Client: The site on this LuxR-family transcriptional regulator from Herpetosiphon mixes greasy helical surface with charged side chains and exposed loop backbone. How does a minibinder cover the first while satisfying the rest?

Target: MSDLTPLELRIVCLIADGKTDRQIAGLLNLKENTVGCYLREIYSKLDVRSRTQLIKRVFDLKLKPEFGGAY

Starting binder: MSEREKEIVEYAKELVRKNIKDEEREGAFELAYILVKDMSSEERRRRARRYVRYFEKLRSGEKKSKYSKFEIGIIAAIYLVLVELLEKEEQ

Predicted starting complex, target first:
């Protein structure tokens, strides 16, 4: 998995904190469409397909760190 | 804090240093805090114990993690924030 940039990490933090795309855009002084573009890049880097999958992936890290086969 | 737990704290610090670039470290700890900030003290203690077991097995090489290098760094940051918050509660 590619490392997230500092801005991408900040966007992930805001999503984990329950912010909407509109709220993120306002907090970062970006257009809402621009936030959408960043999210698609984040999805690709984290190998998820949606906001719901992103939230699940992030919360899985804190809930049950586990072992399994590597890909 | 026990000697076992002190050793795991140092291991987790090493994982953050190795797996998270310096410029991304602040963001990693911010994410970790957001993920655990609403947990009760009892929940934090329970999870901290689970992380100790996870890192012991990871450090020994007994099992391989399913998470990427970057994700293991985030998990280590989560553990370190849990420890810090629990220590502040104890004064």
């Amino acid at each position: 998995m590619s490392d997230l940039t500092p801005l991408e990490l900040r966007i992930v933090c805001l999503i984990a904190d329950g912010k909407t795309d509109r709220q993120i855009a306002g907090l970062l002084n970006l257009k809402e469409n621009t936030v959408g573009c960043y999210l698609r890049e984040i999805y690709s880097k984290l190998d998820v397909r949606s906001r719901t999958q992103l939230i699940k992936r992030v919360f899985d890290l804190k809930l049950k760190p586990e072992f399994g086969g590597a890909y | 804090m026990s000697e076992r737990e002190k050793e795991i704290v140092e291991y987790a610090k090493e994982l953050v240093r190795k797996n998270i670039k310096d410029e991304e470290r602040e963001g990693a700890f911010e994410l970790a805090y957001i993920l655990v900030k609403d947990m009760s003290s009892e929940e934090r203690r329970r999870r901290a114990r689970r992380y100790v077991r996870y890192f012991e097995k990871l450090r020994s090489g007994e099992k391989k993690s399913k998470y990427s290098k970057f994700e293991i760094g985030i998990i280590a940051a989560i553990y370190l924030v849990l420890v810090e918050l629990l220590e502040k509660e104890e004064q």

Consultant: We can compare substitutions, each made on the current lead, the best design so far. All structures and binding outcomes here are computed, not measured.

Client: What does L35Y do to target engagement?

Consultant: It probably weakens it greatly. Binder Leu35, in helix 2, packs against target Val58, Phe59 and Lys62 and hydrogen-bonds to Lys62 through backbone. Tyrosine yields no reliable pose, perhaps because its ring is too bulky.

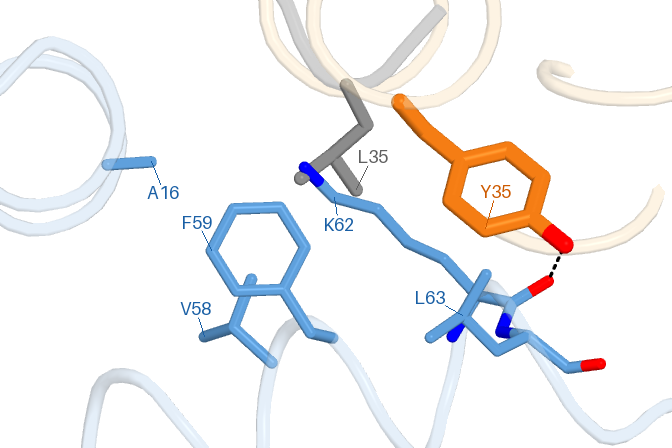
L35Y near target Val58, Phe59 and Lys62, with the old side chain gray, the new one orange and target residues blue. In every panel, a dashed line is a polar contact in that particular model; a bond that most other predictions lack is treated as absent in the text.

Client: Does K57E leave binding intact?

Consultant: No, predicted binding falls. Binder Lys57, in helix 3, lies against target Phe67. Glutamate's placement is uncertain, but a shorter, negative side chain may suit an aromatic ring less well.

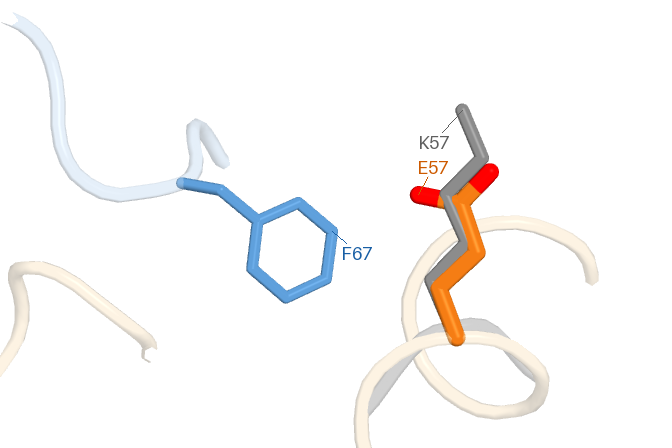
K57E beside target Phe67.

Client: Would I75Y help or hurt?

Consultant: Hurt badly, the predictions say. Binder Ile75, in helix 4, touches target Leu61 and Pro65. The variant has no convincing pose, suggesting that this nonpolar contact needs a compact side chain.

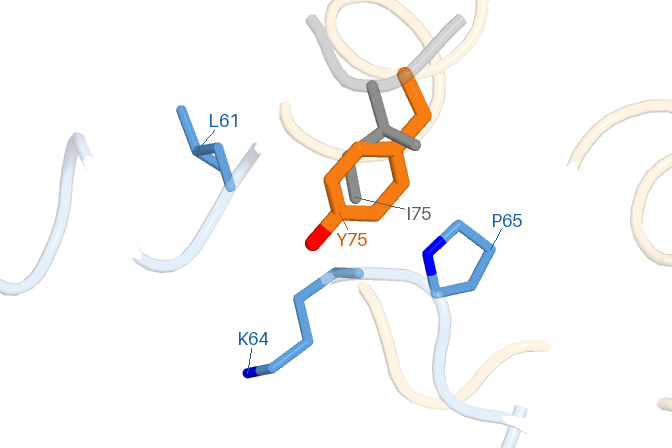
I75Y near target Leu61 and Pro65.

Client: What should I expect from K21I?

Consultant: Probably weaker engagement. Binder Lys21, in a loop, only grazes target Asp3, and isoleucine leaves the pose unresolved. Losing a positive charge near that acid may matter, though so faint a contact explains little.

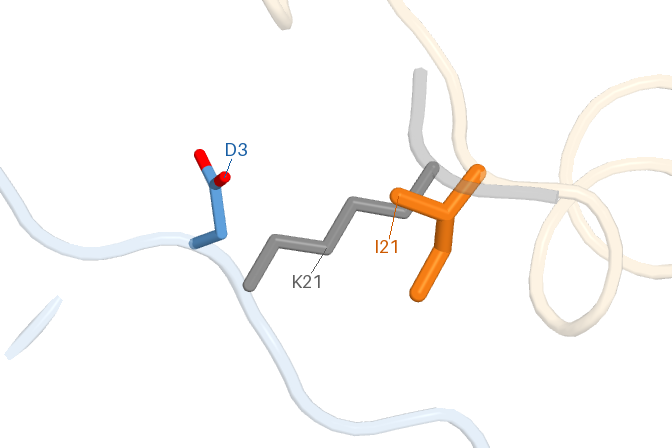
K21I beside target Asp3.

Client: Does binding survive Y51W?

Consultant: It is predicted to suffer. Binder Tyr51, in helix 3, hydrogen-bonds to the backbone of target Leu61 and Lys62 and rests against Lys62 and Pro65. Tryptophan gives no dependable pose; its larger ring may fit poorly.

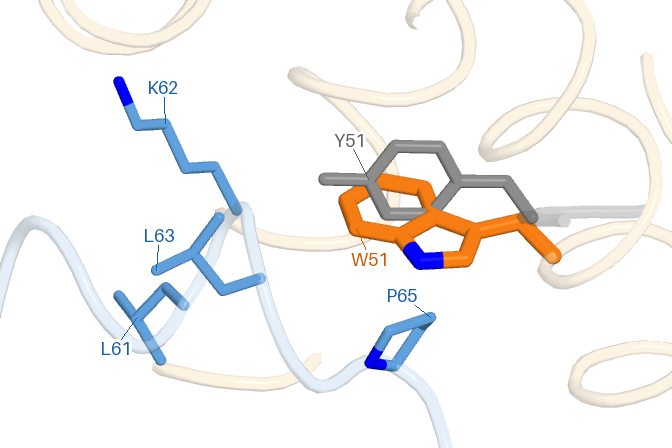
Y51W near target Leu61, Lys62 and Pro65.

Client: Is F70N a help or a hindrance?

Consultant: A major hindrance, as modelled. Binder Phe70, in helix 4, covers target Met1 and Leu4. Small, polar asparagine presumably cannot replace that greasy surface, though its position is uncertain.

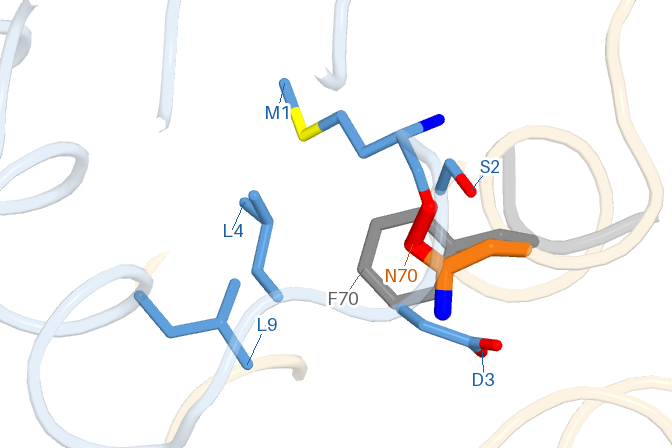
F70N near target Met1 and Leu4.

Client: What follows from K66S?

Consultant: Probably weaker engagement. Binder Lys66, in a loop, packs against target Glu66 and forms a salt bridge with it. No trustworthy pose emerges for serine, which lacks both the reach and the charge.

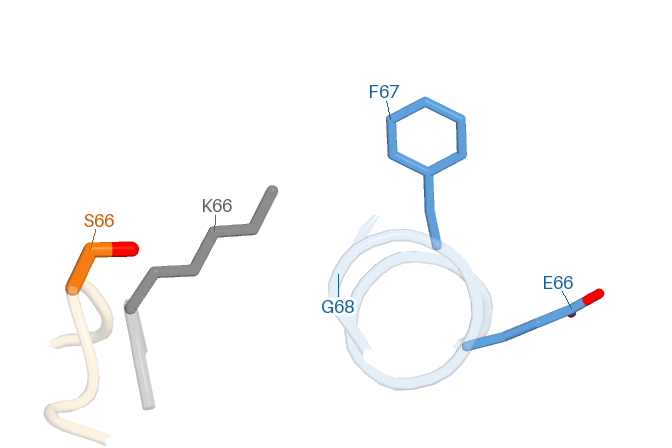
K66S near target Glu66 and Phe67.

Client: Is binding preserved with E71P?

Consultant: No, a steep loss is predicted. Binder Glu71, in helix 4, pairs with target Arg57 and touches Met1 and Leu61. Proline, which gives no clear pose, removes the charge and may also distort the helix.

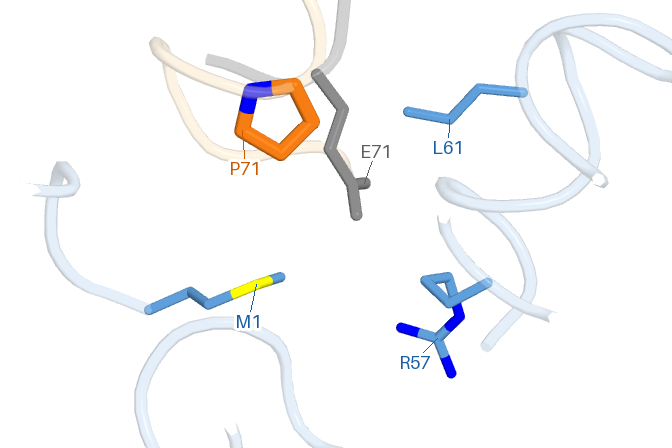
E71P near target Met1, Arg57 and Leu61.

Client: Would R50E help or hurt?

Consultant: Help, by prediction, and it joins the current lead. Binder Arg50, in helix 3, only brushes target Leu63, whereas Glu50 packs against Pro65, albeit near the like-charged Glu66. Binder Tyr51 and Tyr54 shift from target Pro65 to Leu63, binder Tyr67 gains a hydrogen bond to target Asp60's backbone, and binder Glu24 leaves target Pro6. The benefit may lie in this rearrangement, but the contacts don't single out a cause.

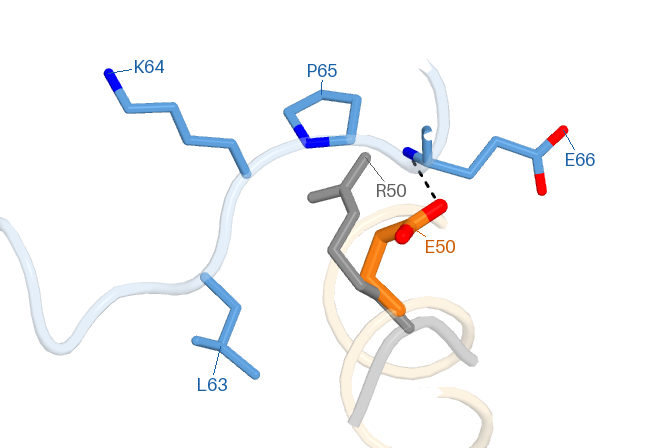
R50E near target Leu63, Pro65 and Glu66.

Client: With that in place, what does L35Y do?

Consultant: Again, probably much weaker engagement. Binder Leu35 still sits against target Val58, Phe59 and Lys62, and tyrosine again finds no settled pose. The patch seems no more accommodating.

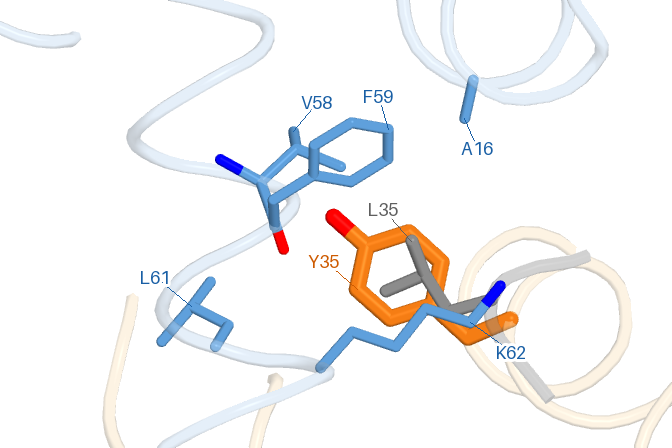
L35Y near target Val58, Phe59 and Lys62.

Client: Does K66W leave binding intact?

Consultant: No, predicted binding drops sharply. In the current lead, binder Lys66 lies against target Tyr71 and hydrogen-bonds to its backbone. Tryptophan's placement is unclear. Taken with serine, this suggests that a long, flexible, charged side chain suits the target's tail.

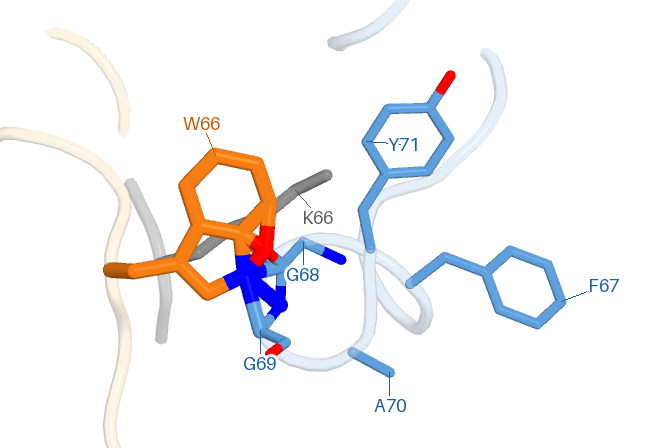
K66W near target residues Phe67 to Tyr71.

Client: Is L35D helpful or harmful?

Consultant: Very harmful, in the prediction. Aspartate gives no firm pose where binder Leu35 meets target Val58, Phe59 and Lys62. Burying a charge there is probably costly, so both size and greasiness appear to count.

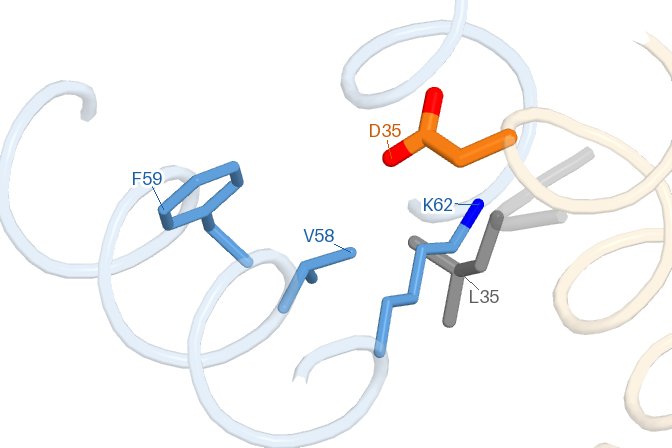
L35D near target Val58, Phe59 and Lys62.

Client: What is the consequence of L31K?

Consultant: Probably far weaker engagement. Binder Leu31, in helix 2, nestles against target Val12, Cys13 and Val58. Lysine cannot be placed reliably, and would likely bring an unpaired charge onto that nonpolar surface.

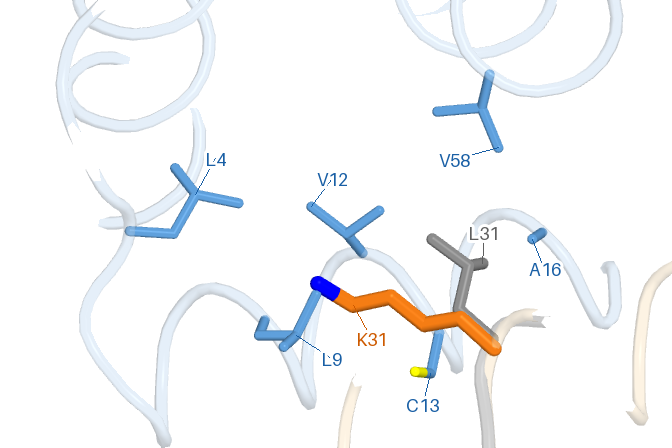
L31K laid onto the earlier design's pose, near target Val12, Cys13 and Val58.

Client: Does binding hold up with L31Y?

Consultant: No, a large loss is expected, with no credible pose. Tyrosine is uncharged, but bulkier than leucine and polar at its tip. Target Val12, Cys13 and Val58 seem to prefer a modest aliphatic partner.

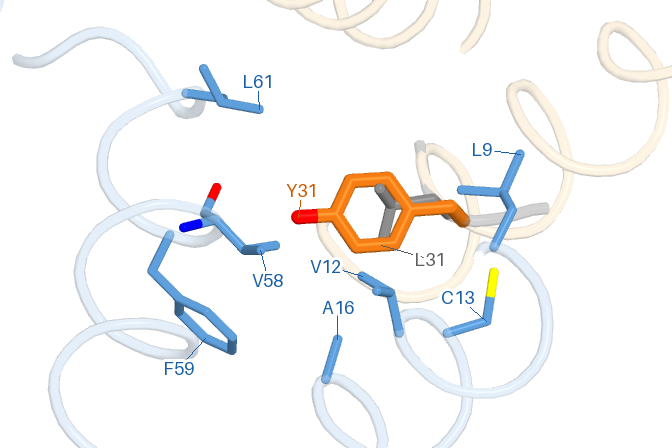
L31Y laid onto the earlier design's pose, near target Val12, Cys13 and Val58.

Client: Would E30I help or hurt?

Consultant: Hurt greatly, as computed. Binder Glu30, in helix 2, touches target Cys13 and now forms a salt bridge with Arg10. Isoleucine leaves the pose in doubt, and added greasiness apparently cannot replace that charge pair.

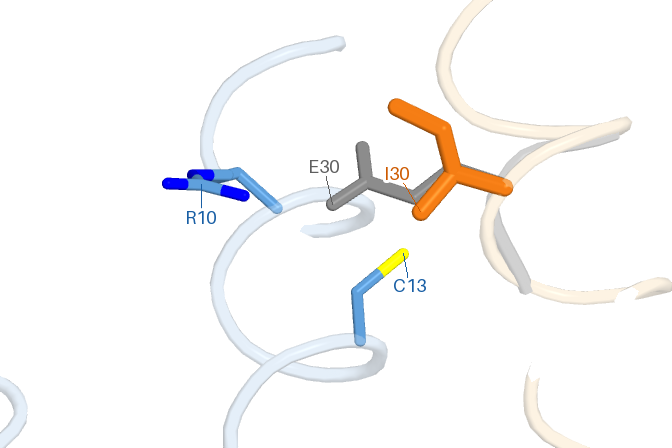
E30I near target Arg10 and Cys13.

Client: How does K21Y affect engagement?

Consultant: It probably weakens it severely. In the current lead, binder Lys21 packs against target Asp3 and forms a salt bridge with it. Tyrosine, like isoleucine, gives no secure pose, which points to the positive charge as useful.

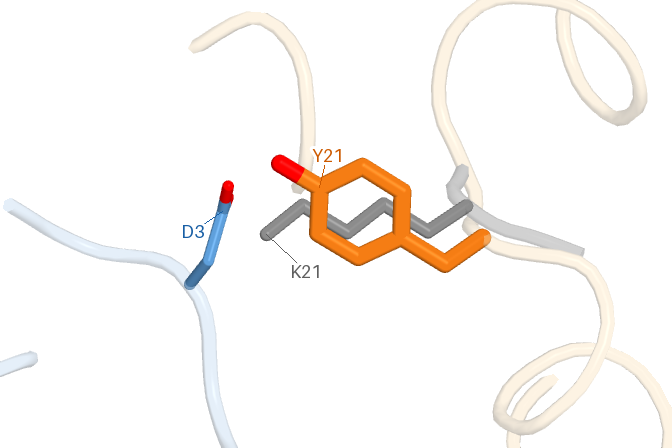
K21Y beside target Asp3.

Client: Does E24Q leave binding intact?

Consultant: Yes, and it greatly improves predicted binding, so it is carried forward. Binder Glu24, in helix 2, sits close to the similarly negative target Asp3. Gln24 instead hydrogen-bonds to the backbone of target Ser2 and Leu4. The amide plausibly relieves repulsion while adding a hydrogen-bond donor, outweighing the loss of binder Tyr67's bond to target Asp60.

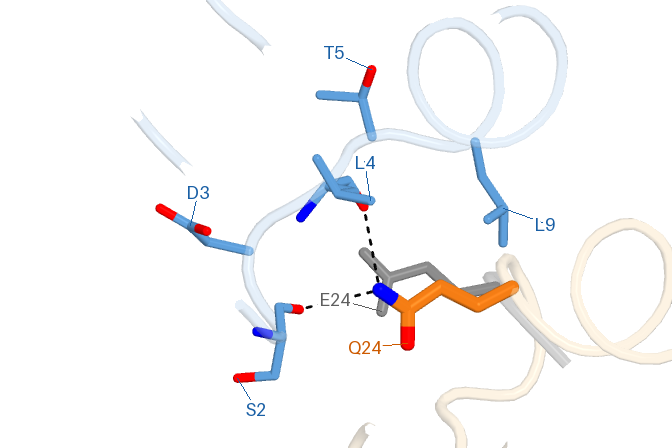
E24Q near target Ser2, Asp3 and Leu4.

Client: Does F70Y help or hinder?

Consultant: It is predicted to hinder. Binder Phe70 now contacts target Met1 and Ser2, while Tyr70 keeps only Met1, although binder Tyr51 gains a hydrogen bond to target Lys62's backbone. With asparagine also losing ground, a wholly nonpolar ring seems preferred.

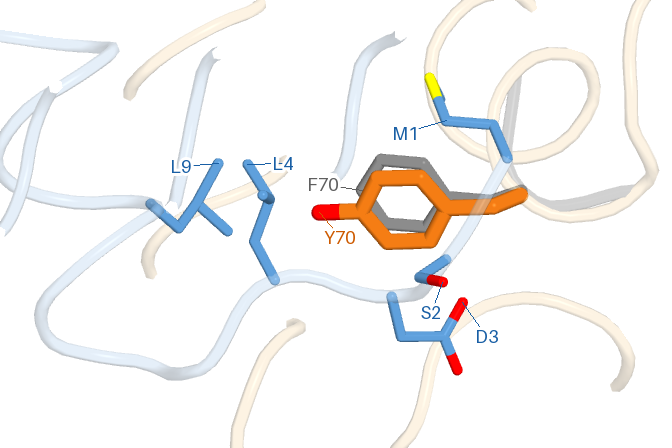
F70Y near target Met1 and Ser2.

Client: What would Y51H do to engagement?

Consultant: Probably little or nothing, so the current lead stays. Binder Tyr51 hydrogen-bonds to target Leu61's backbone, whereas His51 packs against Pro65. Binder Lys64, Lys66 and Tyr67 also pick up contacts with target Gly68, Phe67 and Glu66, respectively. These may offset the lost bond, and the smaller ring seems easier to accommodate than tryptophan.

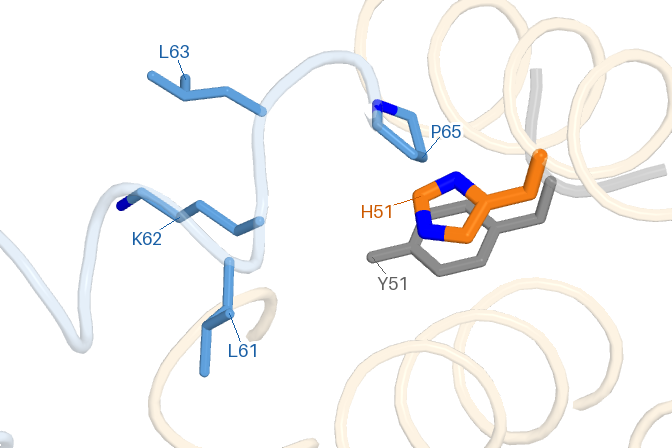
Y51H near target Leu61 and Pro65.

Client: Which design comes out best overall?

Consultant: The one from the E24Q step, which also carries R50E. Its modelled interface is confident and its predicted binding far better than the start's, although Glu50 no longer shows a direct contact.

Final binder: MSEREKEIVEYAKELVRKNIKDEQREGAFELAYILVKDMSSEERRRRAREYVRYFEKLRSGEKKSKYSKFEIGIIAAIYLVLVELLEKEEQ

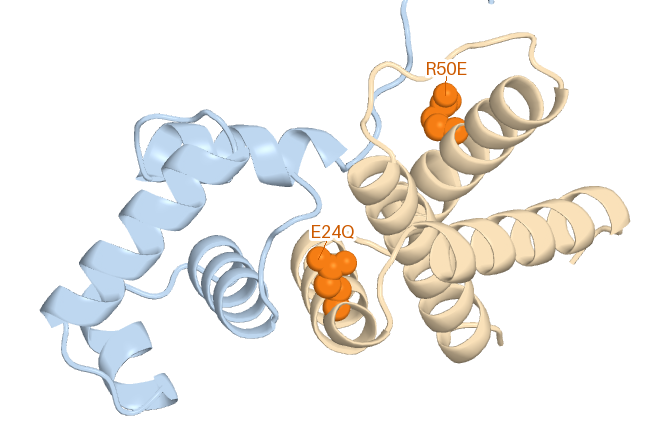
The final complex, with the target pale blue, the binder pale orange and the side chains changed by E24Q and R50E as orange spheres.

Client: So what does this target want from a binder?

Consultant: The predictions favor an aliphatic center. Binder Leu31 and Leu35 cover target Val12, Cys13, Val58 and Phe59, while binder Ile75 meets target Leu61. Binder Ile34, Ile74 and Ile78 extend that packing, though they are untested. Binder Phe70 supplies a nonpolar ring for target Met1.

Around that center, they favor complementary charges: binder Glu30 with target Arg10, binder Glu71 with target Arg57, and binder Lys21 near target Asp3. On the binder, they also prefer lysine at 57 and 66, glutamate over arginine at 50, tyrosine or histidine at 51, and a neutral amide at 24 to bond with the target's backbone.

They disfavor tyrosine at binder positions 31, 35 and 75, charges on the greasy patch, added polarity at 70, tryptophan at 51 or 66, proline at 71, and an acid facing target Asp3.